Student: A phenylalanine stands out on one of this target's helices, with the binder gathered around it. The protein is ubiquitin C-terminal hydrolase 13 from Arachis, possibly just one domain.

Target: MENQEKIGETFETFKWTIKDFYKLKSKKIYSQNFYIGGHSWRILMYPKGNRVDYLSIYLDAGTLADVETRFSKFKLVLINQVNDKLTQIKETQHTFNARESDWGFTSFIPLADLYIYNKGFIVNDTCIIEARISISHPELEKKVDEAAPPVSVQVPAKPIEHADNPIPMDMSAIPIDELVDFRGLGKIEKAFVPLLDEVYAKHPSVIGC

Starting minibinder: MSSRERVREALENAKRLARNPDANPDTYRKAFAYLLEVILEDRSGDEELYREAREFLRRSFPRHARVIDEVFEAALRRR

In silico complex, binder last:
């Protein structure tokens, strides 16, 4: 079998090319609207994360009427422009409605892989994101029917928008700025130690014997 | 991509994070460690690039000055 799609399953794709990516200052940005499967959509993206140390990407259905619902099976894709085998693809499904008009992945990839380690996602200050939306026939609605409790209708996963809860009061303060000696080279902030230990482990010759 | 180009790119990324008031502190710490790592992996020994990177790192991370100096001294020893 050369075609691994199921009978009748087809995806349409919108490609969002984002230039000047390092210059983005907004906390979140939207793509242009695009039309797939008889519906208007946008991609919502948080280039510095939606309160997480990850790139956050969601599919957005826009403004829906109170009675309007829209089921979609879709993929969000971050293109690896150097090696397509490293393109990141995450699949989900959601019934969009006026209260939950966007859905996706708060933790799509670590920000370090995007901005620091040069993994091939930003090239020439450009990042490429796709939405691939199923336009297949509705026997997929079976997934919606099975769980029928009125309260948690069909929310298998939802965007995690938040959460920036305060640190619990009962934790003994572990001072974030606690200083520790590092290999006899002075006192540094504790948060650096695991990172520097990894550098020294990979490069033992750094120790000047 | 050459090891010199990796050093330049890592330095420019760290500078961008240092100038960004919304930068995640963990991402900034990772950028510091990664720049030290690519210095240790560099084969070019570009003295101007090393001076620029060392100055930036010492100014931005003054508590880490001795770690920074040890890394650059090790990188220069290999030449």
């Amino acid at each position: 079998m050369e075609n691994q799609e199921k009978i009748g399953e087809t995806f349409e794709t919108f490609k969002w090319t984002i230039k000047d990516f390092y210059k983005l200052k907004s906390k979140k940005i939207y793509s242009q609207n695009f039309y797939i499967g008889g519906h208007s959509w946008r991609i919502l993206m948080y280039p510095k994360g939606n309160r997480v140390d990850y790139l956050s990407i969601y599919l957005d259905a826009g403004t829906l009427a109170d009675v309007e619902t829209r089921f979609s099976k879709f993929k969000l894709v971050l293109i690896n422009q150097v090696n397509d085998k490293l393109t990141q693809i995450k699949e989900t499904q959601h019934t969009f409605n006026a209260r939950e008009s966007d859905w996706g992945f708060t933790s799509f990839i670590p920000l370090a892989d995007l901005y620091i380690y040069n993994k091939g996602f930003i090239v020439n200050d450009t990042c490429i994101i796709e939405a691939r939306i199923s336009i297949s026939h509705p026997e997929l609605e079976k997934k919606v029917d099975e769980a029928a409790p009125p309260v948690s209708v069909q929310v298998p996963a939802k965007p995690i928008e938040h959460a920036d809860n305060p640190i619990p009061m009962d934790m003994s303060a572990i001072p974030i700025d606690e200083l520790v000696d590092f290999r006899g080279l002075g006192k540094i902030e504790k948060a650096f130690v695991p990172l520097l230990d990894e550098v020294y482990a990979k490069h033992p010759s750094v120790i000047g014997c | 991509m050459s090891s010199r180009e990796r050093v330049r790119e890592a330095l420019e990324n760290a500078k961008r994070l240092a100038r960004n008031p919304d930068a995640n502190p963990d991402t900034y710490r990772k950028a510091f460690a990664y720049l030290l790592e690519v210095i240790l992996e560099d084969r070019s020994g570009d003295e101007e690039l090393y001076r620029e990177a060392r100055e930036f790192l010492r100014r931005s991370f003054p508590r880490h000055a001795r770690v920074i100096d040890e890394v650059f001294e090790a990188a220069l020893r290999r030449r």

How do they meet?

Tutor: That residue is target F192, touched by binder R29, F32, F61 and H64. Binder helices 2 and 4 lie against the target's surface from L185 to V206. Every structure and change in binding here is a computed prediction, with nothing measured.

Student: What does the mutant M1F/E37D/R66Y do?

Tutor: It is a better predicted binder and becomes the current lead. In helix 4, R66 touches only target L185, whereas tyrosine lies along L185 through I188 and hydrogen-bonds to the K187 backbone. In helix 2, the shorter D37 keeps the salt bridge to target K202 and adds a hydrogen bond to H203. F1 makes no lasting contact. Either of the other swaps could account for the gain.

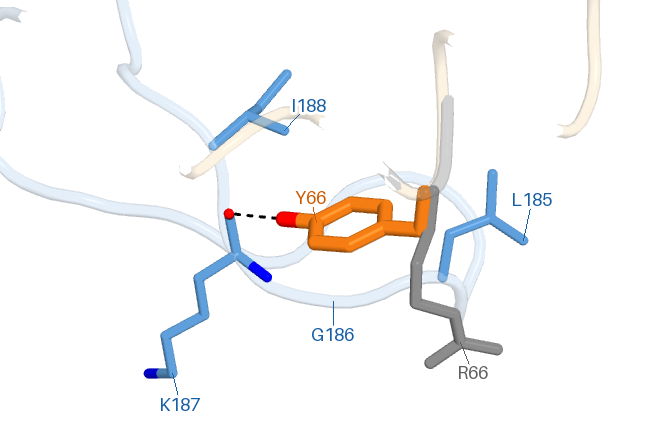
R66Y beside target L185, G186, K187 and I188, with the old side chain gray, the new one orange and target residues blue. These views use one predicted model apiece and draw its polar contacts as dashes; some don't hold up in repeat predictions, and the text doesn't count them.

Student: What about D22F/R29L/A33S/A74G on that lead?

Tutor: By the score it is far inferior. Loop residue 22 loses its hydrogen bond to target T92, L29 no longer reaches target A191, and G74 hardly meets target V206. S33 still touches target L195. Serine and glycine may also destabilize their helices.

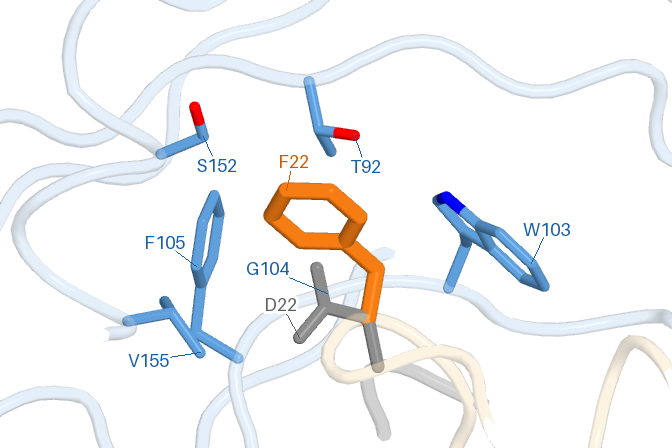
D22F with target T92, W103, G104 and F105.

Student: And D22S/E41F/E70F?

Tutor: That is a poorer predicted binder. S22 keeps the hydrogen bond to target T92 but leaves F105. The phenylalanines preserve packing, yet cannot make E41's salt bridge to target K202 or E70's hydrogen bond to target Y200. Which change matters is unresolved.

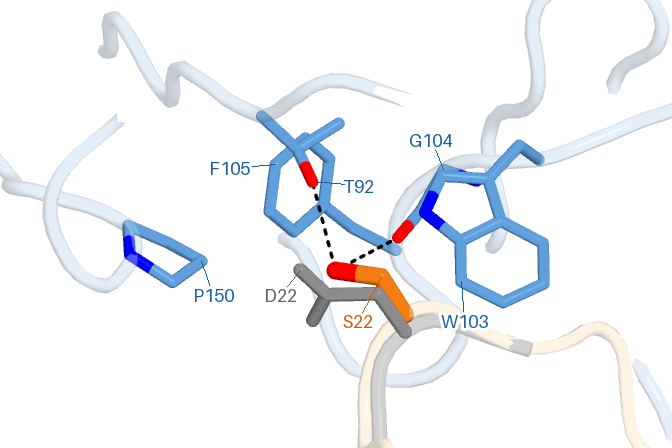
D22S near target T92, W103, G104 and F105.

Student: How does E41R/S60T/P62D fare?

Tutor: It is inferior by the score. R41 puts a positive charge beside target K202, replacing attraction with likely repulsion. Positions 60 and 62 have no stable contact before or after. The binder shifts, losing the salt bridge from its R16 to target E100 and the packing of its L17 on target W103.

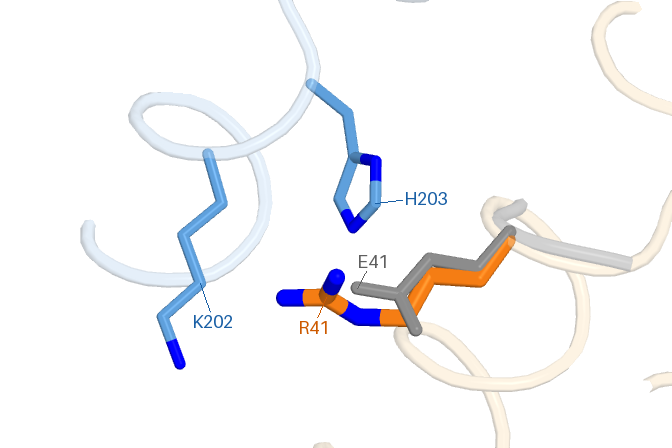
E41R beside target K202 and H203.

Student: What comes of E9I/A23L/L40E/P62L?

Tutor: A much poorer predicted binder, with no reliable placement on the target. In the lead, A23 rests on target W103 and L40 on target H203 and V206. A charge at 40 may suit that valine badly, but there are no new contacts to confirm it.

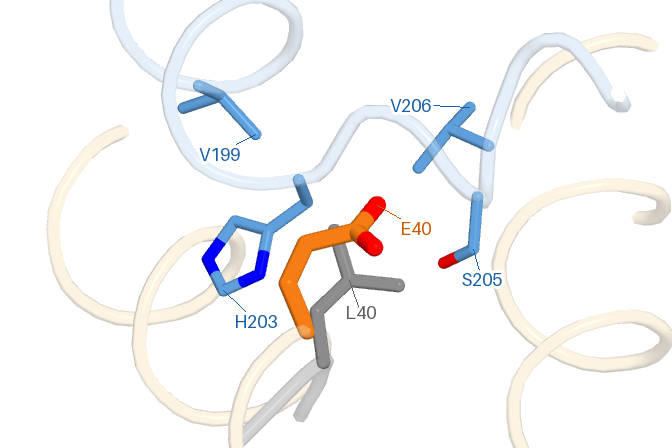
L40E with target V199, H203, S205 and V206.

Student: And A23V/R63L/H64E/Y66R?

Tutor: This mutant is far superior by the score and becomes the current lead. V23 stays on target W103 and adds a backbone hydrogen bond to T106. Binder D22 leaves target T92 and bonds with the T106 backbone too. L63 trades a salt bridge with target E189 for hydrophobic contact with M171. E64, like the histidine, touches target I188 and F192 and bonds to the E189 backbone, despite their like charges. Restored R66 touches just target L185, so the tyrosine's extra contacts appear dispensable here. No single swap can take the credit.

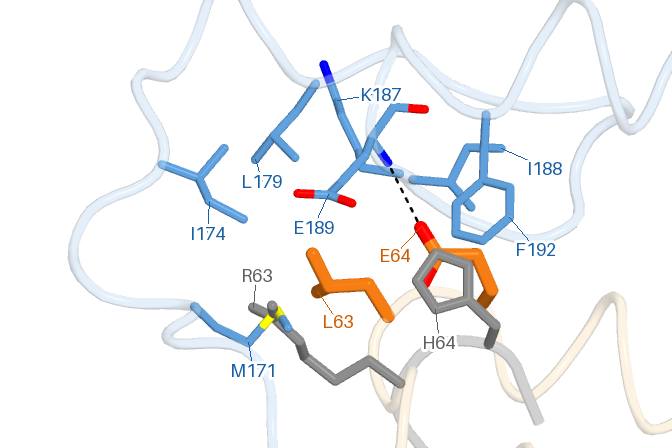
H64E and R63L near target M171, I188, E189 and F192.

Student: From that lead, what does P25L/D37E/R79Q give?

Tutor: A far poorer predicted binder. L25 loses proline's contact with target N50. E37 retains the salt bridge to target K202 but misses H203, suggesting that aspartate's length fits better. Q79, like the arginine, makes no lasting contact. The binder moves, and its R16 and L17 leave target E100 and W103.

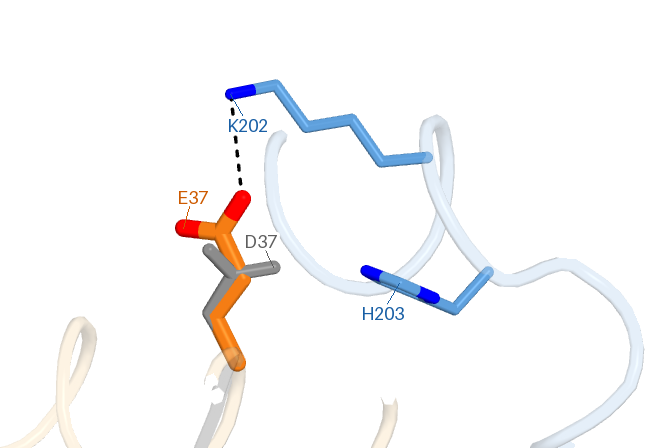
D37E beside target K202 and H203.

Student: How about K30T/A33P/F61L/L63M?

Tutor: The score puts it far below the lead. T30 moves from target L195 to I116 and Y117, L61 keeps target F192 but loses M169, and M63 exchanges target M171 for L179 and E189. P33 touches more of the target, but proline probably distorts helix 2. The pose changes, again freeing target E100 and W103 from R16 and L17.

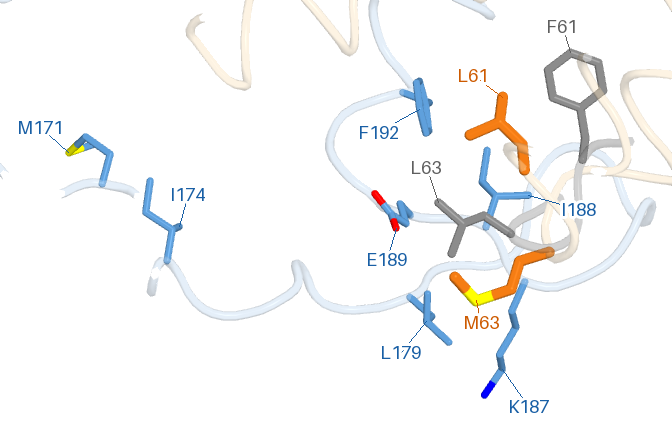
L63M and F61L with target M171, L179, E189 and F192.

Student: What happens with R16I/D37H/L40T?

Tutor: It is much inferior by the score, and its position is uncertain. The swaps remove the charges that pair with target E100 and K202 and shrink the side chain covering target V206. Any of these could contribute.

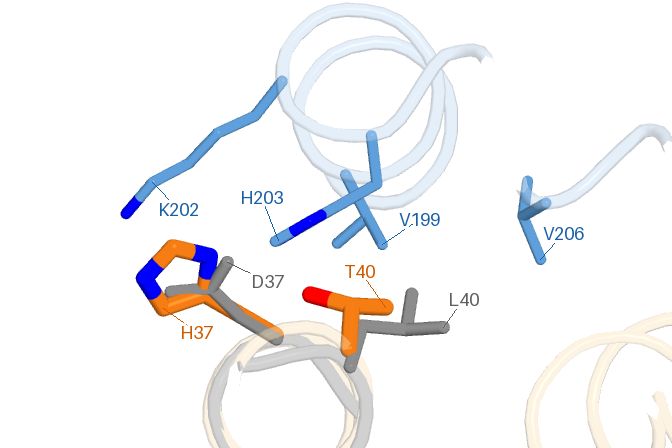
D37H and L40T near target V199, K202, H203 and V206.

Student: And K15Q/D22Q/L36F?

Tutor: Predicted binding is far poorer. D22 packs against target F105 and bonds to the T106 and S107 backbone, while Q22 only brushes target K25 and K48. Losing that loop pairing plausibly outweighs F36's fuller contact with target L196 and V199. Position 15 stays off the interface.

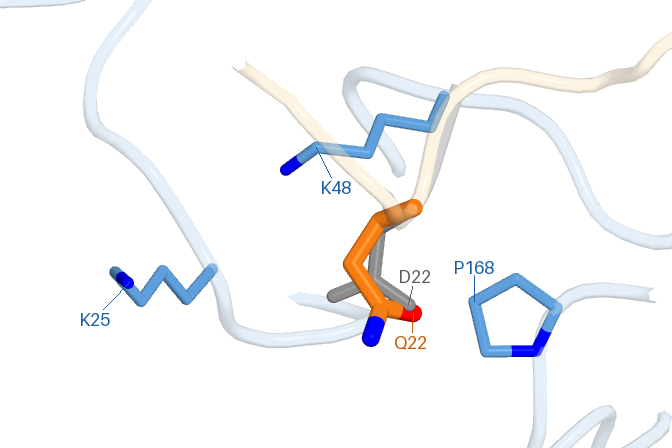
D22Q with target K25, K48 and P168.

Student: Where does R16F/K30G/S60R land?

Tutor: Far below the lead by the score. F16 cannot make the salt bridge to target E100, and G30 lacks the hydrocarbon stem that lysine lays on target L195. R60 finds no partner where serine grazed target P166 and M169. The binder shifts, and its L17 leaves target W103.

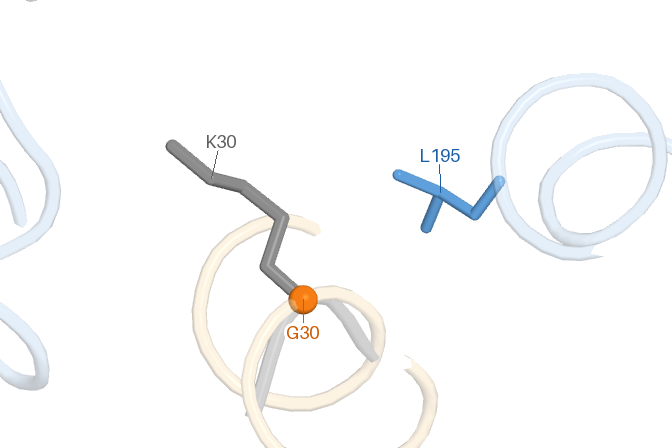
K30G beside target L195.

Student: What of S60M/R66D/V67K?

Tutor: It is a much poorer predicted binder, without a trustworthy pose. V67 normally nestles among target F182, L185, L196 and Y200, where lysine's charge would probably be costly. R66's contact with target L185 is also at stake, so the blame stays uncertain.

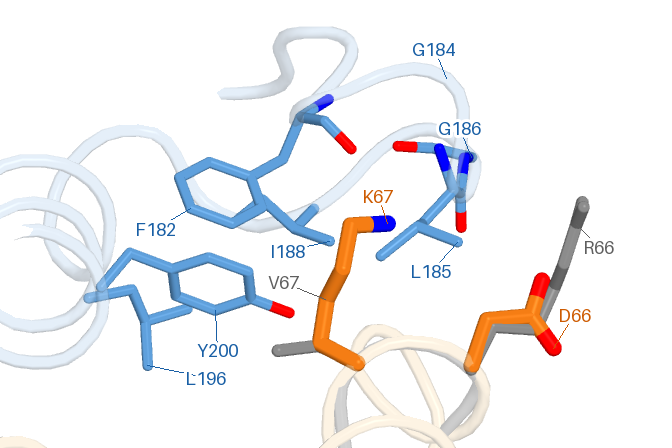
V67K and R66D with target F182, L185, L196 and Y200.

Student: And N24S/L40E/V71I?

Tutor: By the score, it is greatly inferior. Loop residue N24 hydrogen-bonds to target N50 and D102 and packs on Y58, whereas serine bonds to target D53 instead. E40 still touches target H203 and V206, and I71 gains packing on target Y200. But the pose slips, pulling binder R16 and L17 off target E100 and W103.

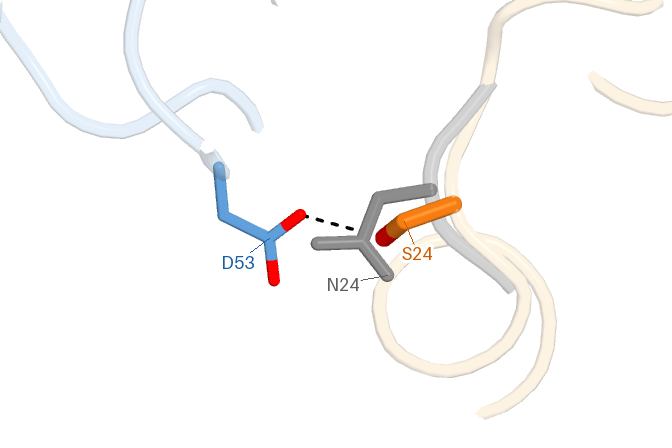
N24S beside target D53.

Student: How does R16K/D37F/F61E compare?

Tutor: It is a far poorer predicted binder and cannot be placed with confidence. K16 keeps its charge, but F37 cannot pair with target K202, and E61 puts an acid where a ring meets target M169 and F192. Both look like chemical mismatches, though neither is isolated.

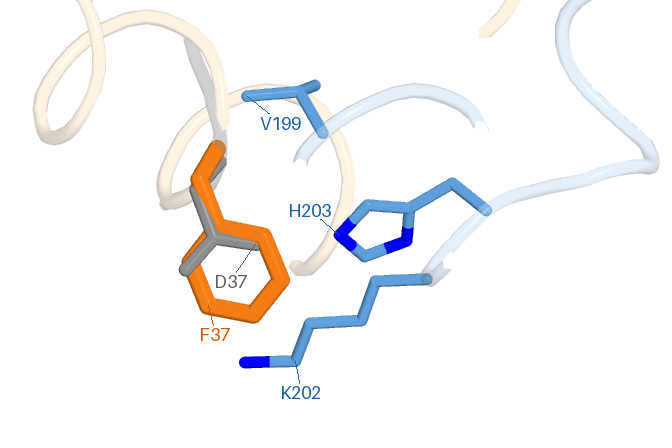
D37F near target V199, K202 and H203.

Student: What does L17I/E41G/L63N/V67A do?

Tutor: It comes out far inferior by the score. A67 scarcely reaches valine's hydrophobic partners, N63 leaves target M171, and G41 loses the salt bridge to target K202. In the shifted pose, I17 meets target Y115 and I116 instead of E100 and W103, and binder D22 loses its backbone pairing with target T106.

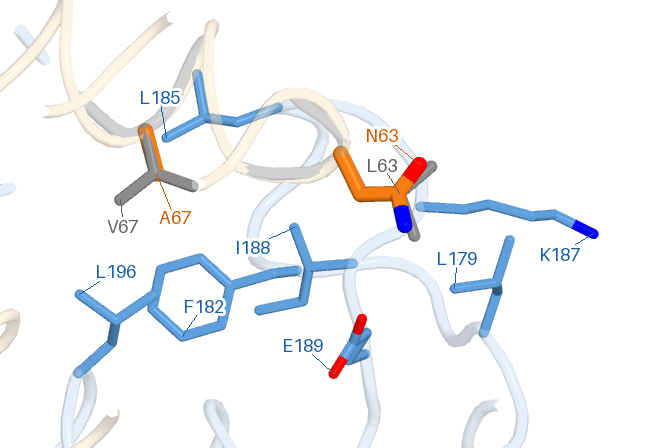
V67A and L63N with target L179, F182, L185, I188 and L196.

Student: And R19Q/E41Q/E70S?

Tutor: It is about level by the score, so the current lead stays. Q19 loses only a faint touch on target I167, and Q41 gives up the salt bridge to target K202. S70 trades target L185 and Y200 for packing on C209 and a hydrogen bond to its backbone. Neither glutamate seems essential, although the new contacts may compensate.

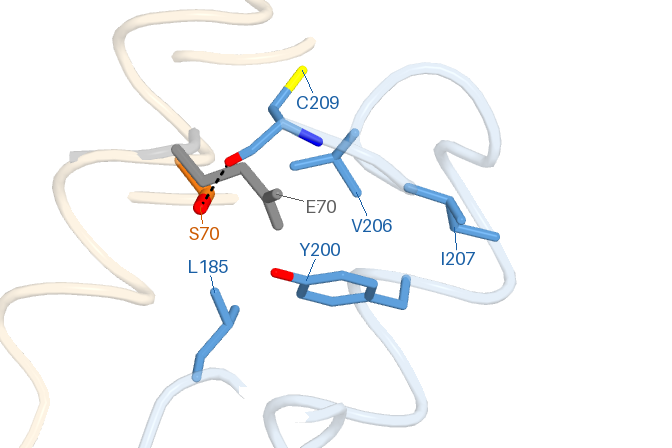
E70S with target L185, Y200, V206 and C209.

Student: What about K30E/E41D/F61M?

Tutor: This is a much poorer predicted binder. E30 still touches target L195, D41 keeps the target K202 salt bridge but loses H203, and M61 keeps target F192 but loses M169. These modest changes hardly explain the drop, but the binder also moves, and its R16 and L17 release target E100 and W103.

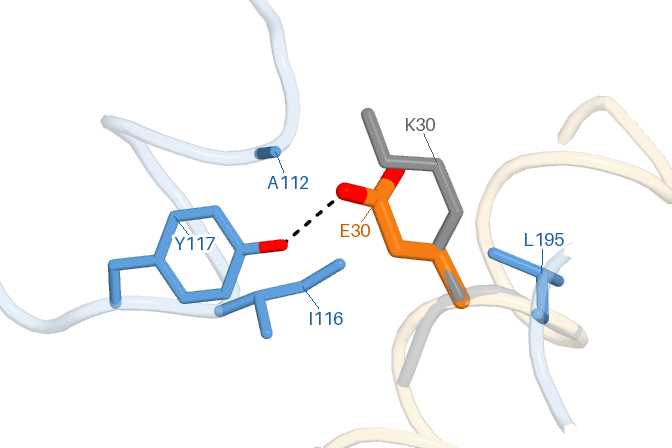
K30E near target A112, I116, Y117 and L195.

Student: And P21A/K30M/A74V?

Tutor: It is far inferior by the score. M30 adds target I116 to L195, V74 adds target C209 to V206, and A21 makes only glancing contacts, as proline does. The extra packing comes with a shifted pose, which again takes R16 and L17 off target E100 and W103.

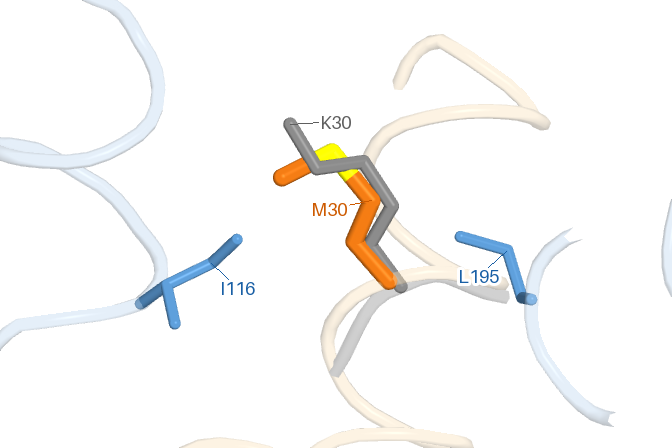
K30M beside target I116 and L195.

Student: Which design is best overall?

Tutor: The one carrying M1F/A23V/E37D/R63L/H64E. It is a far better predicted binder than the start, with a confidently modelled interface.

Final design: FSSRERVREALENAKRLARNPDVNPDTYRKAFAYLLDVILEDRSGDEELYREAREFLRRSFPLEARVIDEVFEAALRRR

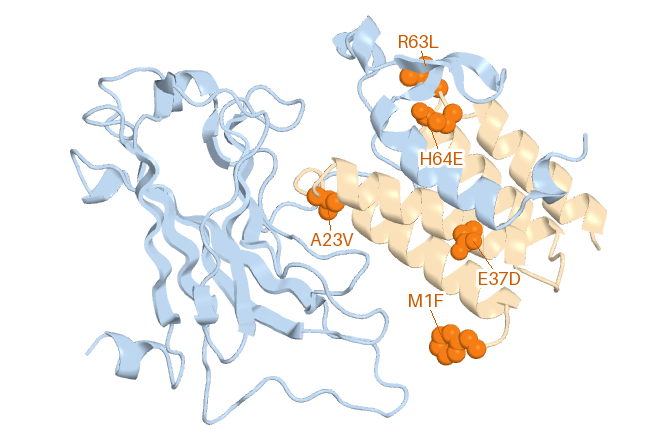
The final complex, with the target pale blue, the binder pale orange and side chains that differ from the start as orange spheres.

Student: So what does this target want?

Tutor: The swaps come in groups, so preferences at single positions are inferences. The predictions favor holding the target loop from E100 to S107 together with the hydrophobic surface around F192. For that loop, they favor binder R16 paired with E100, L17 and V23 against W103, D22 bonded to the backbone, and N24 reaching target N50 and D102.

For the hydrophobic surface, they favor an aromatic at binder 61 on F192, leucine at 63 on M171, valine at 67 among F182, L185, L196 and Y200, and K30 and A33 on L195. Nearby, a short acid at binder 37 suits target K202 and H203, and leucine at 40 suits V206. Binder 41 and 70 appear to tolerate some neutral polar replacements.

The predictions disfavor charges at 40, 61 or 67, a positive charge facing target K202, and glycine or proline within the contacting helices. Above all, they disfavor extra local packing that costs the binder its hold on target E100 and W103.